Designing a minibinder against an Enterobacterales DNA-binding transcriptional regulator

Target sequence, possibly a single domain of the regulator: MTVATHIDTASAESMIATFANAVKCIPLMTGDKSEAEYNKALELIEYLVDRDELSNPLFEPLAAKITEYENSAPEFEAFNRRLAEIPTGVAALRTLMDQNGLKAADLIDELGSKSNVSNILSGRRALTVKHIKALASRFNVPADLFI

Starting binder, 74 residues: MSKKERQTEAMLDILERAAESLDDLVTSPVSSRIVTSLKTEYELLRQALRSGSPGAVRELARWLAKYDKLKRAR

Co-folded model of the target and the binder:
Amino acid sequence: MTVATHIDTASAESMIATFANAVKCIPLMTGDKSEAEYNKALELIEYLVDRDELSNPLFEPLAAKITEYENSAPEFEAFNRRLAEIPTGVAALRTLMDQNGLKAADLIDELGSKSNVSNILSGRRALTVKHIKALASRFNVPADLFI
Amino acid sequence: MSKKERQTEAMLDILERAAESLDDLVTSPVSSRIVTSLKTEYELLRQALRSGSPGAVRELARWLAKYDKLKRAR
């Protein structure tokens, strides 16, 4: 019988060994970052989603490893490069316009002219602090969504 | 309902409406993998927005950037 609430050495070693053994079976968790391991990780996380296992302790660490692979792997390089070129505020703005059926003419009060809206959406002109505050007010969202 | 609560509900609505169309964005093996990631991130982001976690709004902005890129690539 263990003493009080402390973890003795034997219990600590057992917990560590059990975790290490379980992790060996889980793709991407032990350092091998191959495409084969990534594909297995995708299958496993899809299985967890399909079974509504979102509270499973495996879910978040597995999701993090999948994201880590996607941020650095060669097959995602073109996607990641293009993603880095989009000003974050423009993606949010375009999404809100699409969801609300808004056109450039509908944002003149916030962004100026239809030409100015077009320039903002294309990245030829940046959103200013004044623009961001106006958009945040109109859509009732925090300004940080457009930064 | 407070301003913060209204803003949270607005962001959740944006996220949920975008997530409804994720399967329609699959056009390639790369987009399929990104859609899977967006679905898993969606679940965590919903919880973070509801709880008011620091950085949740910035995570939504990043999520929307991936979403927008896939949608425009179709």

The site was largely helical. The binder's first helix lay against target Leu96, Gln99 and the Asn140 to Pro142 loop. Its second ran along a surface stretching from target Glu35 to Phe79, and its third met target Phe79 to Asp98 and the patch around Leu145. All structures and binding effects described here were computed, and none was measured in a laboratory.

Every swap was made in the binder and judged against the template, the best design up to that point.

The first trial, isoleucine 14 to threonine, was expected to leave binding about the same. Threonine, also branched but smaller and more polar, kept both the packing against target Leu96 and the backbone hydrogen bond to target Gln99.

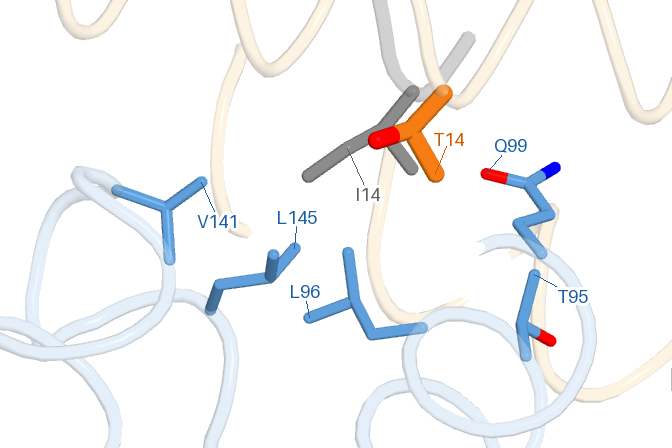
Isoleucine 14 to threonine near target Leu96 and Gln99, with the old side chain gray, the new one orange and target residues blue. Dashes in these pictures mark polar contacts in a single prediction; a bond that most other predictions lack is treated as absent in the text.

Isoleucine 14 to valine was also predicted to make little difference. Valine retained the backbone bond to target Gln99 but no longer reached Leu96, suggesting that this packing contributed little.

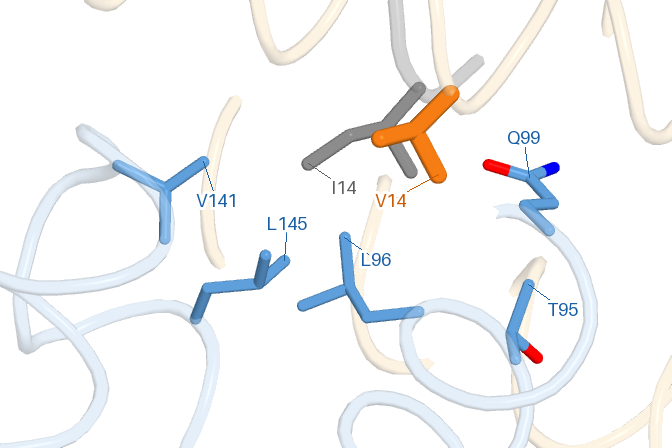
Isoleucine 14 to valine, with target Leu96 and Gln99.

Pairing alanine 10 to lysine with aspartate 68 to glutamate had no clear expected effect. Lys10 rested against target Val141. The longer Glu68 gave up the salt bridge to target Arg94 and hydrogen-bonded to Thr95 instead, perhaps an even exchange.

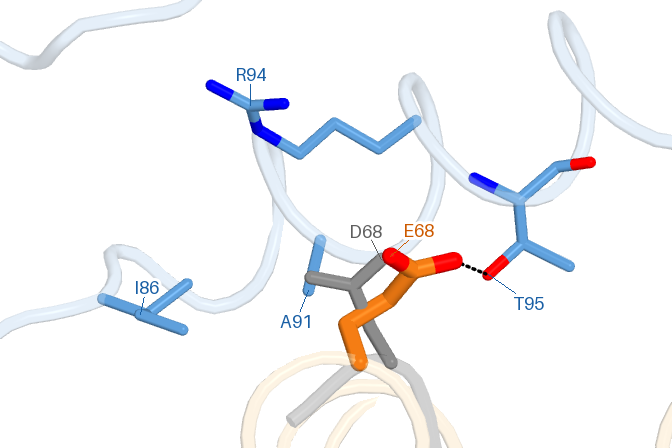
Aspartate 68 to glutamate, with target Ala91, Arg94 and Thr95.

Glutamate 43 to serine was expected neither to help nor to hurt. Both side chains touched target Leu54, a hydrocarbon neighbor that offered the acid no charged partner.

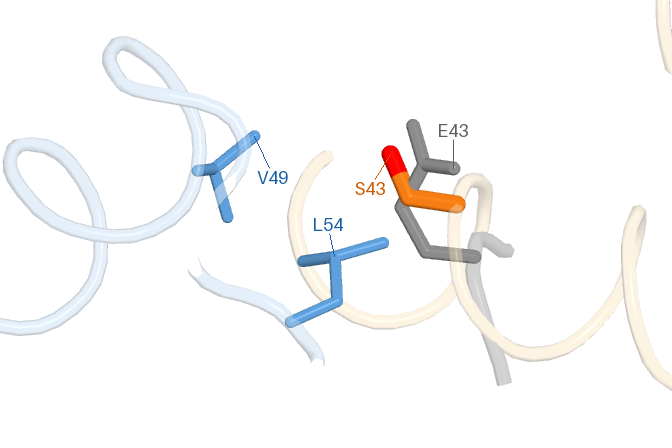
Glutamate 43 to serine, with target Val49 and Leu54.

Arginine 6 to glutamine, together with glutamine 7 to serine, left predicted binding level. Position 6 only grazed target Asn140 either way. The short Ser7 lost its packing along the target's Asn140 to Pro142 loop but formed a hydrogen bond to the Asn140 backbone, which may have compensated.

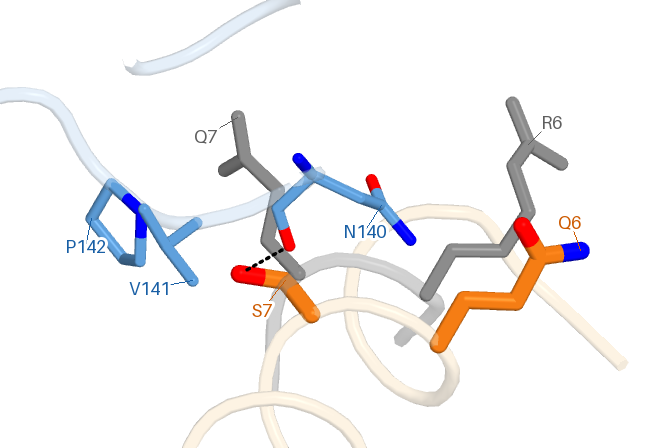
Arginine 6 to glutamine and glutamine 7 to serine, with target Asn140, Val141 and Pro142.

Alanine 10 to tryptophan and leucine 64 to histidine were together expected to hurt badly. Trp10 leaned on target Asn140, while His64 touched Thr95 in place of leucine's partner, Ala92. A polar ring may have fitted poorly against that small hydrophobic residue, though the bulky tryptophan could also have been responsible.

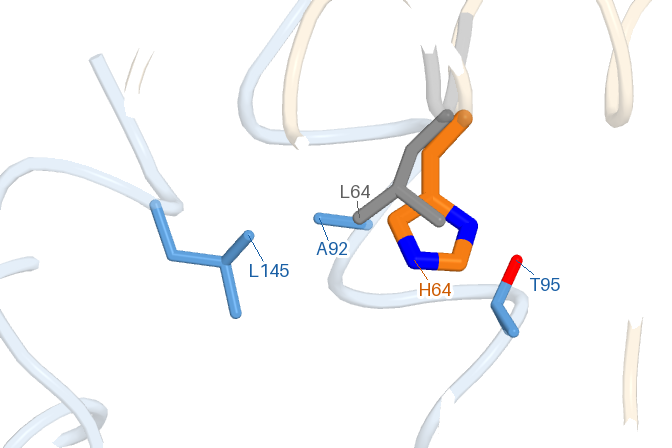
Leucine 64 to histidine, with target Ala92, Thr95 and Leu145.

The next trial combined isoleucine 14 to lysine, arginine 33 to tyrosine and lysine 66 to asparagine, and was expected to hurt severely. The variant could not be placed reliably on the target. In the template, Arg33 had formed salt bridges with target Glu35 and Glu75, which tyrosine could not reproduce. That loss was a plausible cause, but so was bringing a charge up to target Leu96 or shortening the side chain beside target Leu83.

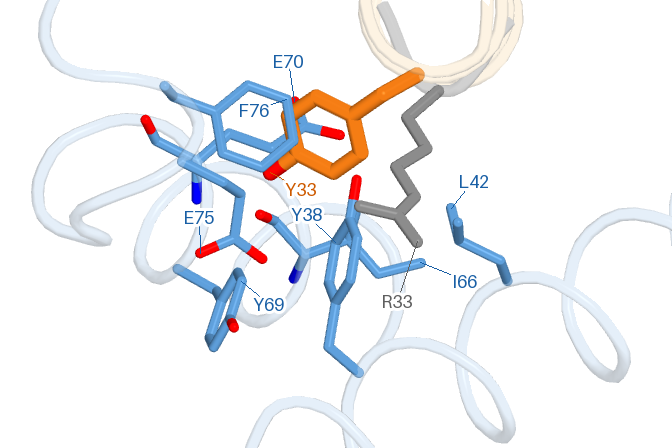
Arginine 33 to tyrosine, overlaid on the earlier design's pose, with target Tyr38, Leu42, Glu75 and Phe76.

Valine 57 to leucine with leucine 64 to arginine was likewise expected to hurt greatly, and its binding position was uncertain. Val57 had sat against target Pro142, Asp144 and Leu145, and Leu64 against Ala92. A long, charged arginine probably suited this mostly hydrophobic patch poorly, although crowding by Leu57 could not be excluded.

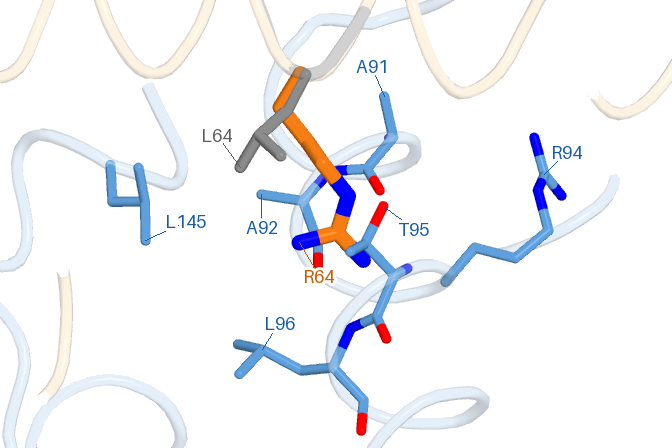
Leucine 64 to arginine, overlaid on the earlier design's pose, with target Ala92, Arg94, Leu96 and Leu145.

For arginine 58 to methionine, the expected effect was negligible. Arginine had only brushed target Asp144 and Ile147, so there was no salt bridge to lose, and methionine settled against Asp144.

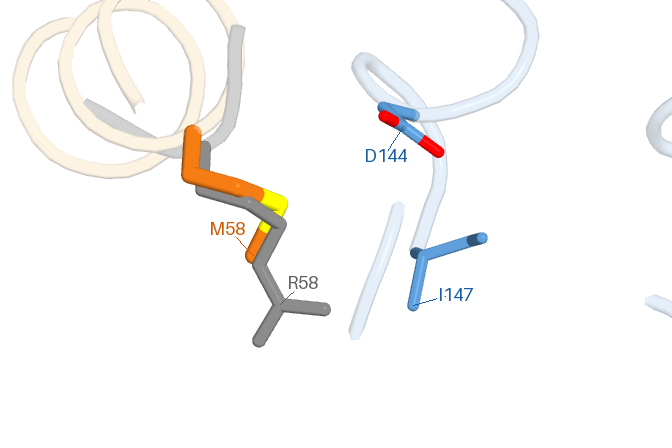
Arginine 58 to methionine, with target Asp144 and Ile147.

Glutamate 43 to proline plus aspartate 68 to glycine was expected to change little. Pro43 still touched target Leu54, whereas Gly68 lost its contacts with target Ala91 and Arg94. Binder Arg58 gained hydrogen bonds to target Thr88 and the Asp144 backbone, so the missing salt bridge was either dispensable or offset.

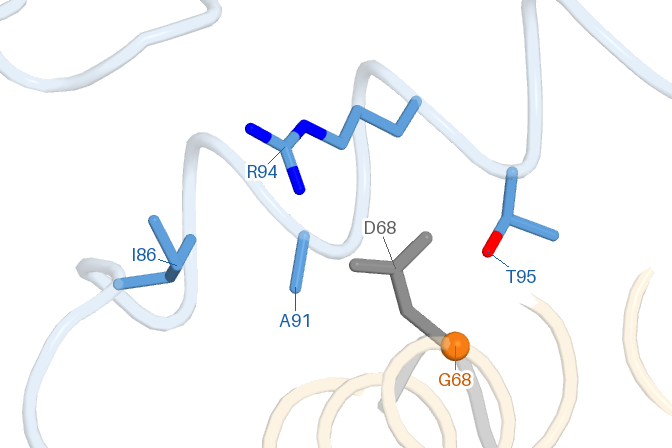
Aspartate 68 to glycine, with target Ala91 and Arg94.

Alanine 10 to valine and glutamine 47 to lysine, made together, were expected to help, and this design became the template. Where alanine had hardly reached the target loop, valine packed against Val141, a compact hydrophobic match. Lys47 came into faint contact with target Leu54 and Glu60, whose negative charge may have favored it. Neither swap was tried alone.

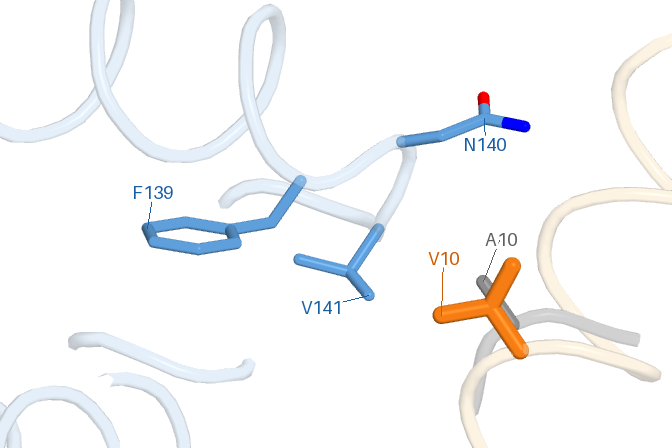
Alanine 10 to valine, with target Phe139, Asn140 and Val141.

Changing leucine 64 to phenylalanine and lysine 66 to phenylalanine was expected to hurt considerably. Phe64 touched target Ala92, Thr95 and Leu145, and Phe66 pressed on Phe79 and Leu83, which lysine had only skimmed. The added contacts did not explain the result, though the rigid rings may have been hard to accommodate. Histidine, arginine and phenylalanine at 64 had each accompanied a large predicted loss, always with a second swap.

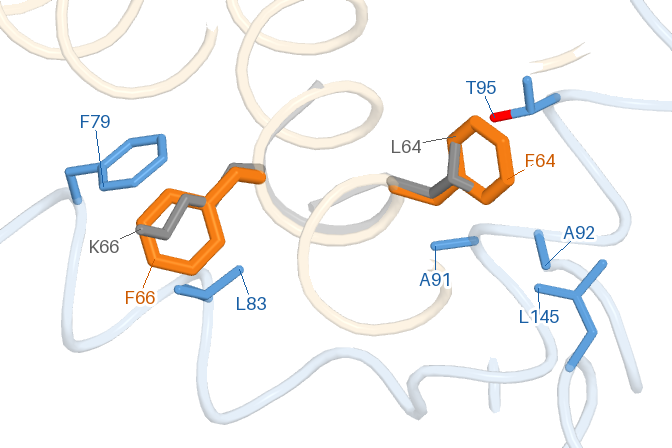
Leucine 64 to phenylalanine and lysine 66 to phenylalanine, with target Phe79, Leu83, Ala92, Thr95 and Leu145.

Valine 30 to glutamine was expected to help and was carried forward. Glutamine preserved the contact with target Phe76 and added a hydrogen bond to the Glu75 backbone, a reach and polarity that valine lacked. The new bond was the likely source of the gain, even though binder Arg33 drew away from Phe76.

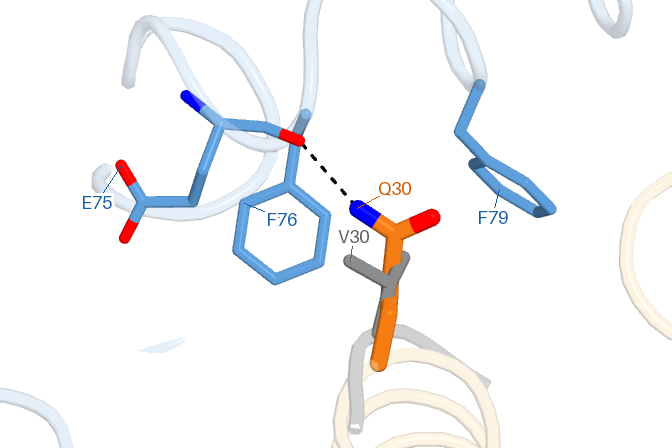
Valine 30 to glutamine, with target Glu75, Phe76 and Phe79.

Serine 37 to glycine was expected to hurt. It removed the hydroxyl that had hydrogen-bonded to target Glu70, and binder Gln30 also lost touch with target Phe76. The missing bond was the simplest explanation, although glycine also tends to destabilize helices.

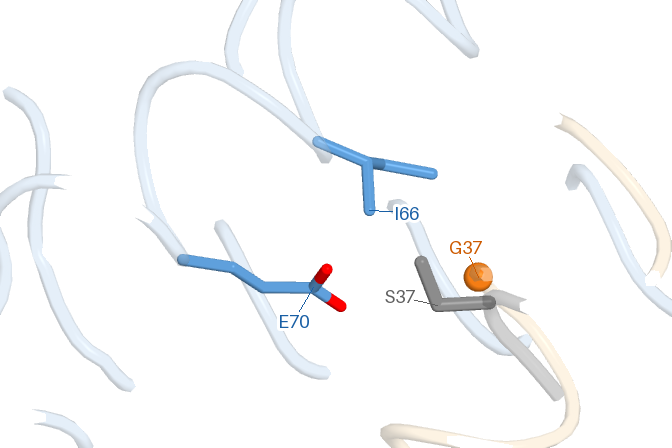
Serine 37 to glycine, with target Ile66 and Glu70.

Predicted binding barely moved with glutamine 7 to isoleucine. Isoleucine covered the same target residues, Asn140 to Pro142, while binder Val10 slipped off Val141. Position 7 seemed to accept polar and hydrophobic side chains alike.

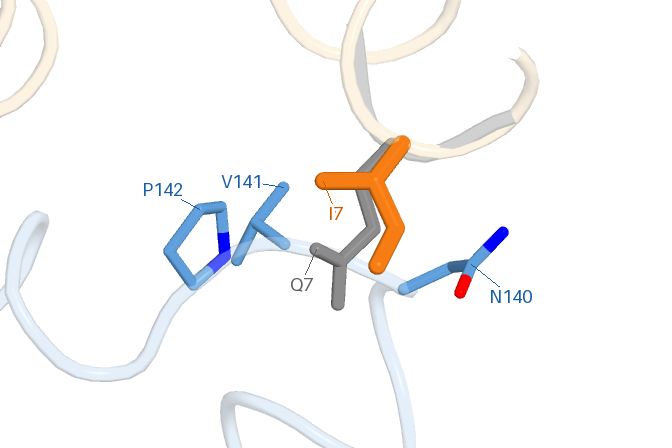
Glutamine 7 to isoleucine, with target Asn140, Val141 and Pro142.

Arginine 33 to isoleucine, threonine 36 to valine and arginine 72 to glutamate were jointly expected to hurt. Ile33 touched target Tyr38 and Phe76 but lost the salt bridge to Glu35 and a hydrogen bond to Asn39. Val36 could not keep threonine's hydrogen bond to target Glu46. Glu72 replaced a like-charge encounter with target Arg94 by salt bridges to Arg82 and Arg94, apparently too little to repay the losses on the second helix.

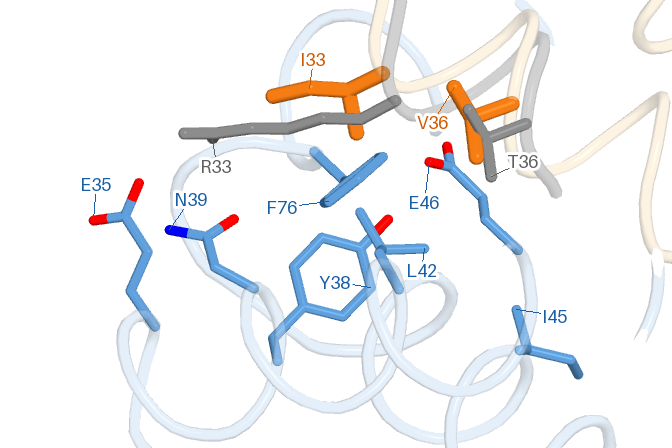
Arginine 33 to isoleucine and threonine 36 to valine, with target Glu35, Tyr38, Asn39, Leu42 and Glu46.

A trial of arginine 6 to lysine, glutamate 43 to threonine and aspartate 68 to asparagine was expected to hurt sharply. Lys6 stayed peripheral, Thr43 touched target Phe59 as well as Leu54, and the neutral Asn68 lost the salt bridge to target Arg94. Since glutamate and glycine at 68 had lost that bridge without a predicted penalty in earlier combinations, the size of this drop remained unexplained.

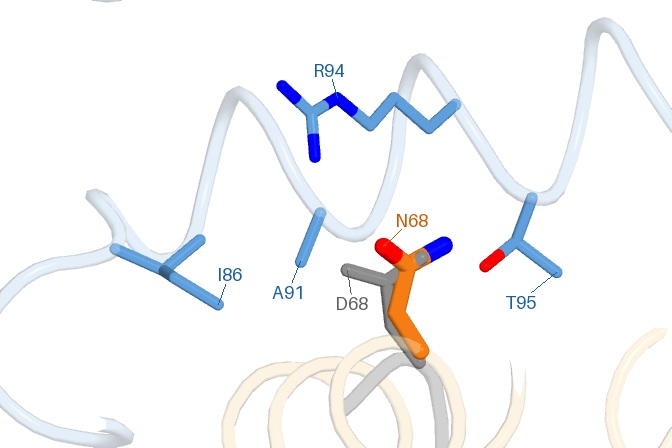
Aspartate 68 to asparagine, with target Ala91 and Arg94.

Glutamate 43 to histidine, lysine 69 to glutamine and alanine 73 to aspartate were expected to help as a set, giving a new template. The His43 ring spread over target Val49, Leu54 and Phe59, where glutamate had reached only Leu54. Gln69 removed a positive charge beside target Arg82, kept the packing on Phe79 and added Leu83. Asp73 formed a salt bridge with Arg82 from a position that had made no lasting contact. Better packing and better charge matching were both plausible contributors.

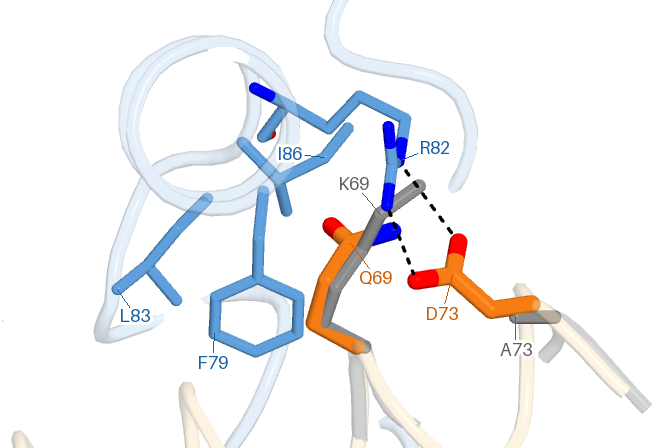
Lysine 69 to glutamine and alanine 73 to aspartate, with target Phe79, Arg82 and Leu83.

Isoleucine 14 to threonine, now paired with leucine 44 to isoleucine, was expected to have no real effect, and the template stood. Thr14 again kept its contacts with target Leu96 and Gln99, and Ile44 lay against Phe59 and Glu60 as leucine had.

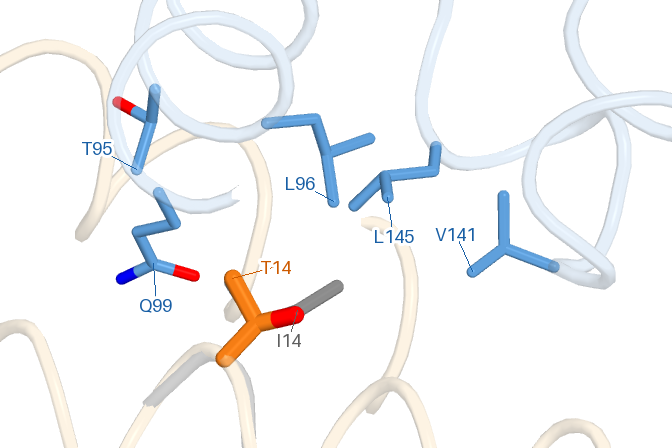
Isoleucine 14 to threonine, with target Thr95, Leu96 and Gln99.

The best design carried Val10, Gln30, His43, Lys47, Gln69 and Asp73. It was predicted to bind far better than the starting binder, with a confidently modelled interface.

Final binder: MSKKERQTEVMLDILERAAESLDDLVTSPQSSRIVTSLKTEYHLLRKALRSGSPGAVRELARWLAKYDQLKRDR

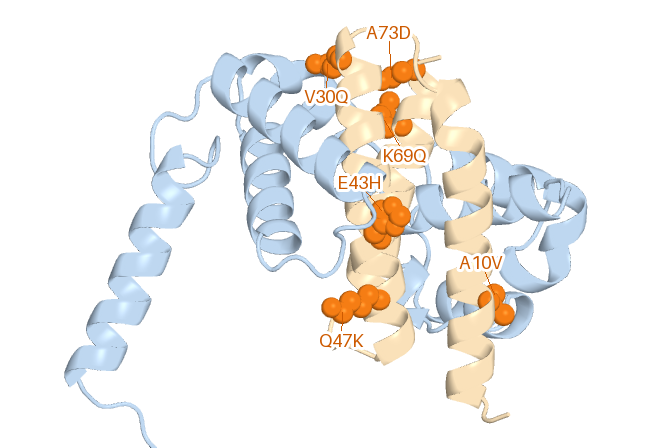
The whole final complex, with the target pale blue, the binder pale orange and side chains that differ from the start as orange spheres.

Overall, the predictions favored a second helix supplying polar partners to the target: glutamine at binder position 30 for the Glu75 backbone, arginine at 33 for Glu35, and hydroxyls at 36 and 37 for Glu46 and Glu70. They also favored valine at binder position 10 against target Val141, histidine at 43 over Val49, Leu54 and Phe59, lysine at 47 near Glu60, and a neutral 69 with an acidic 73 beside Arg82. Moderate aliphatic side chains appeared to suit binder positions 57 and 64, facing target Leu145 and Ala92. Only positions 30 and 37 were supported by single swaps, with the other preferences inferred from combinations. Binder positions 7 and 58 tolerated the replacements tried, and 14 accepted smaller branched residues. The predictions argued against rings or a positive charge at 64, glycine at 37, and stripping the polar groups from 33 and 36.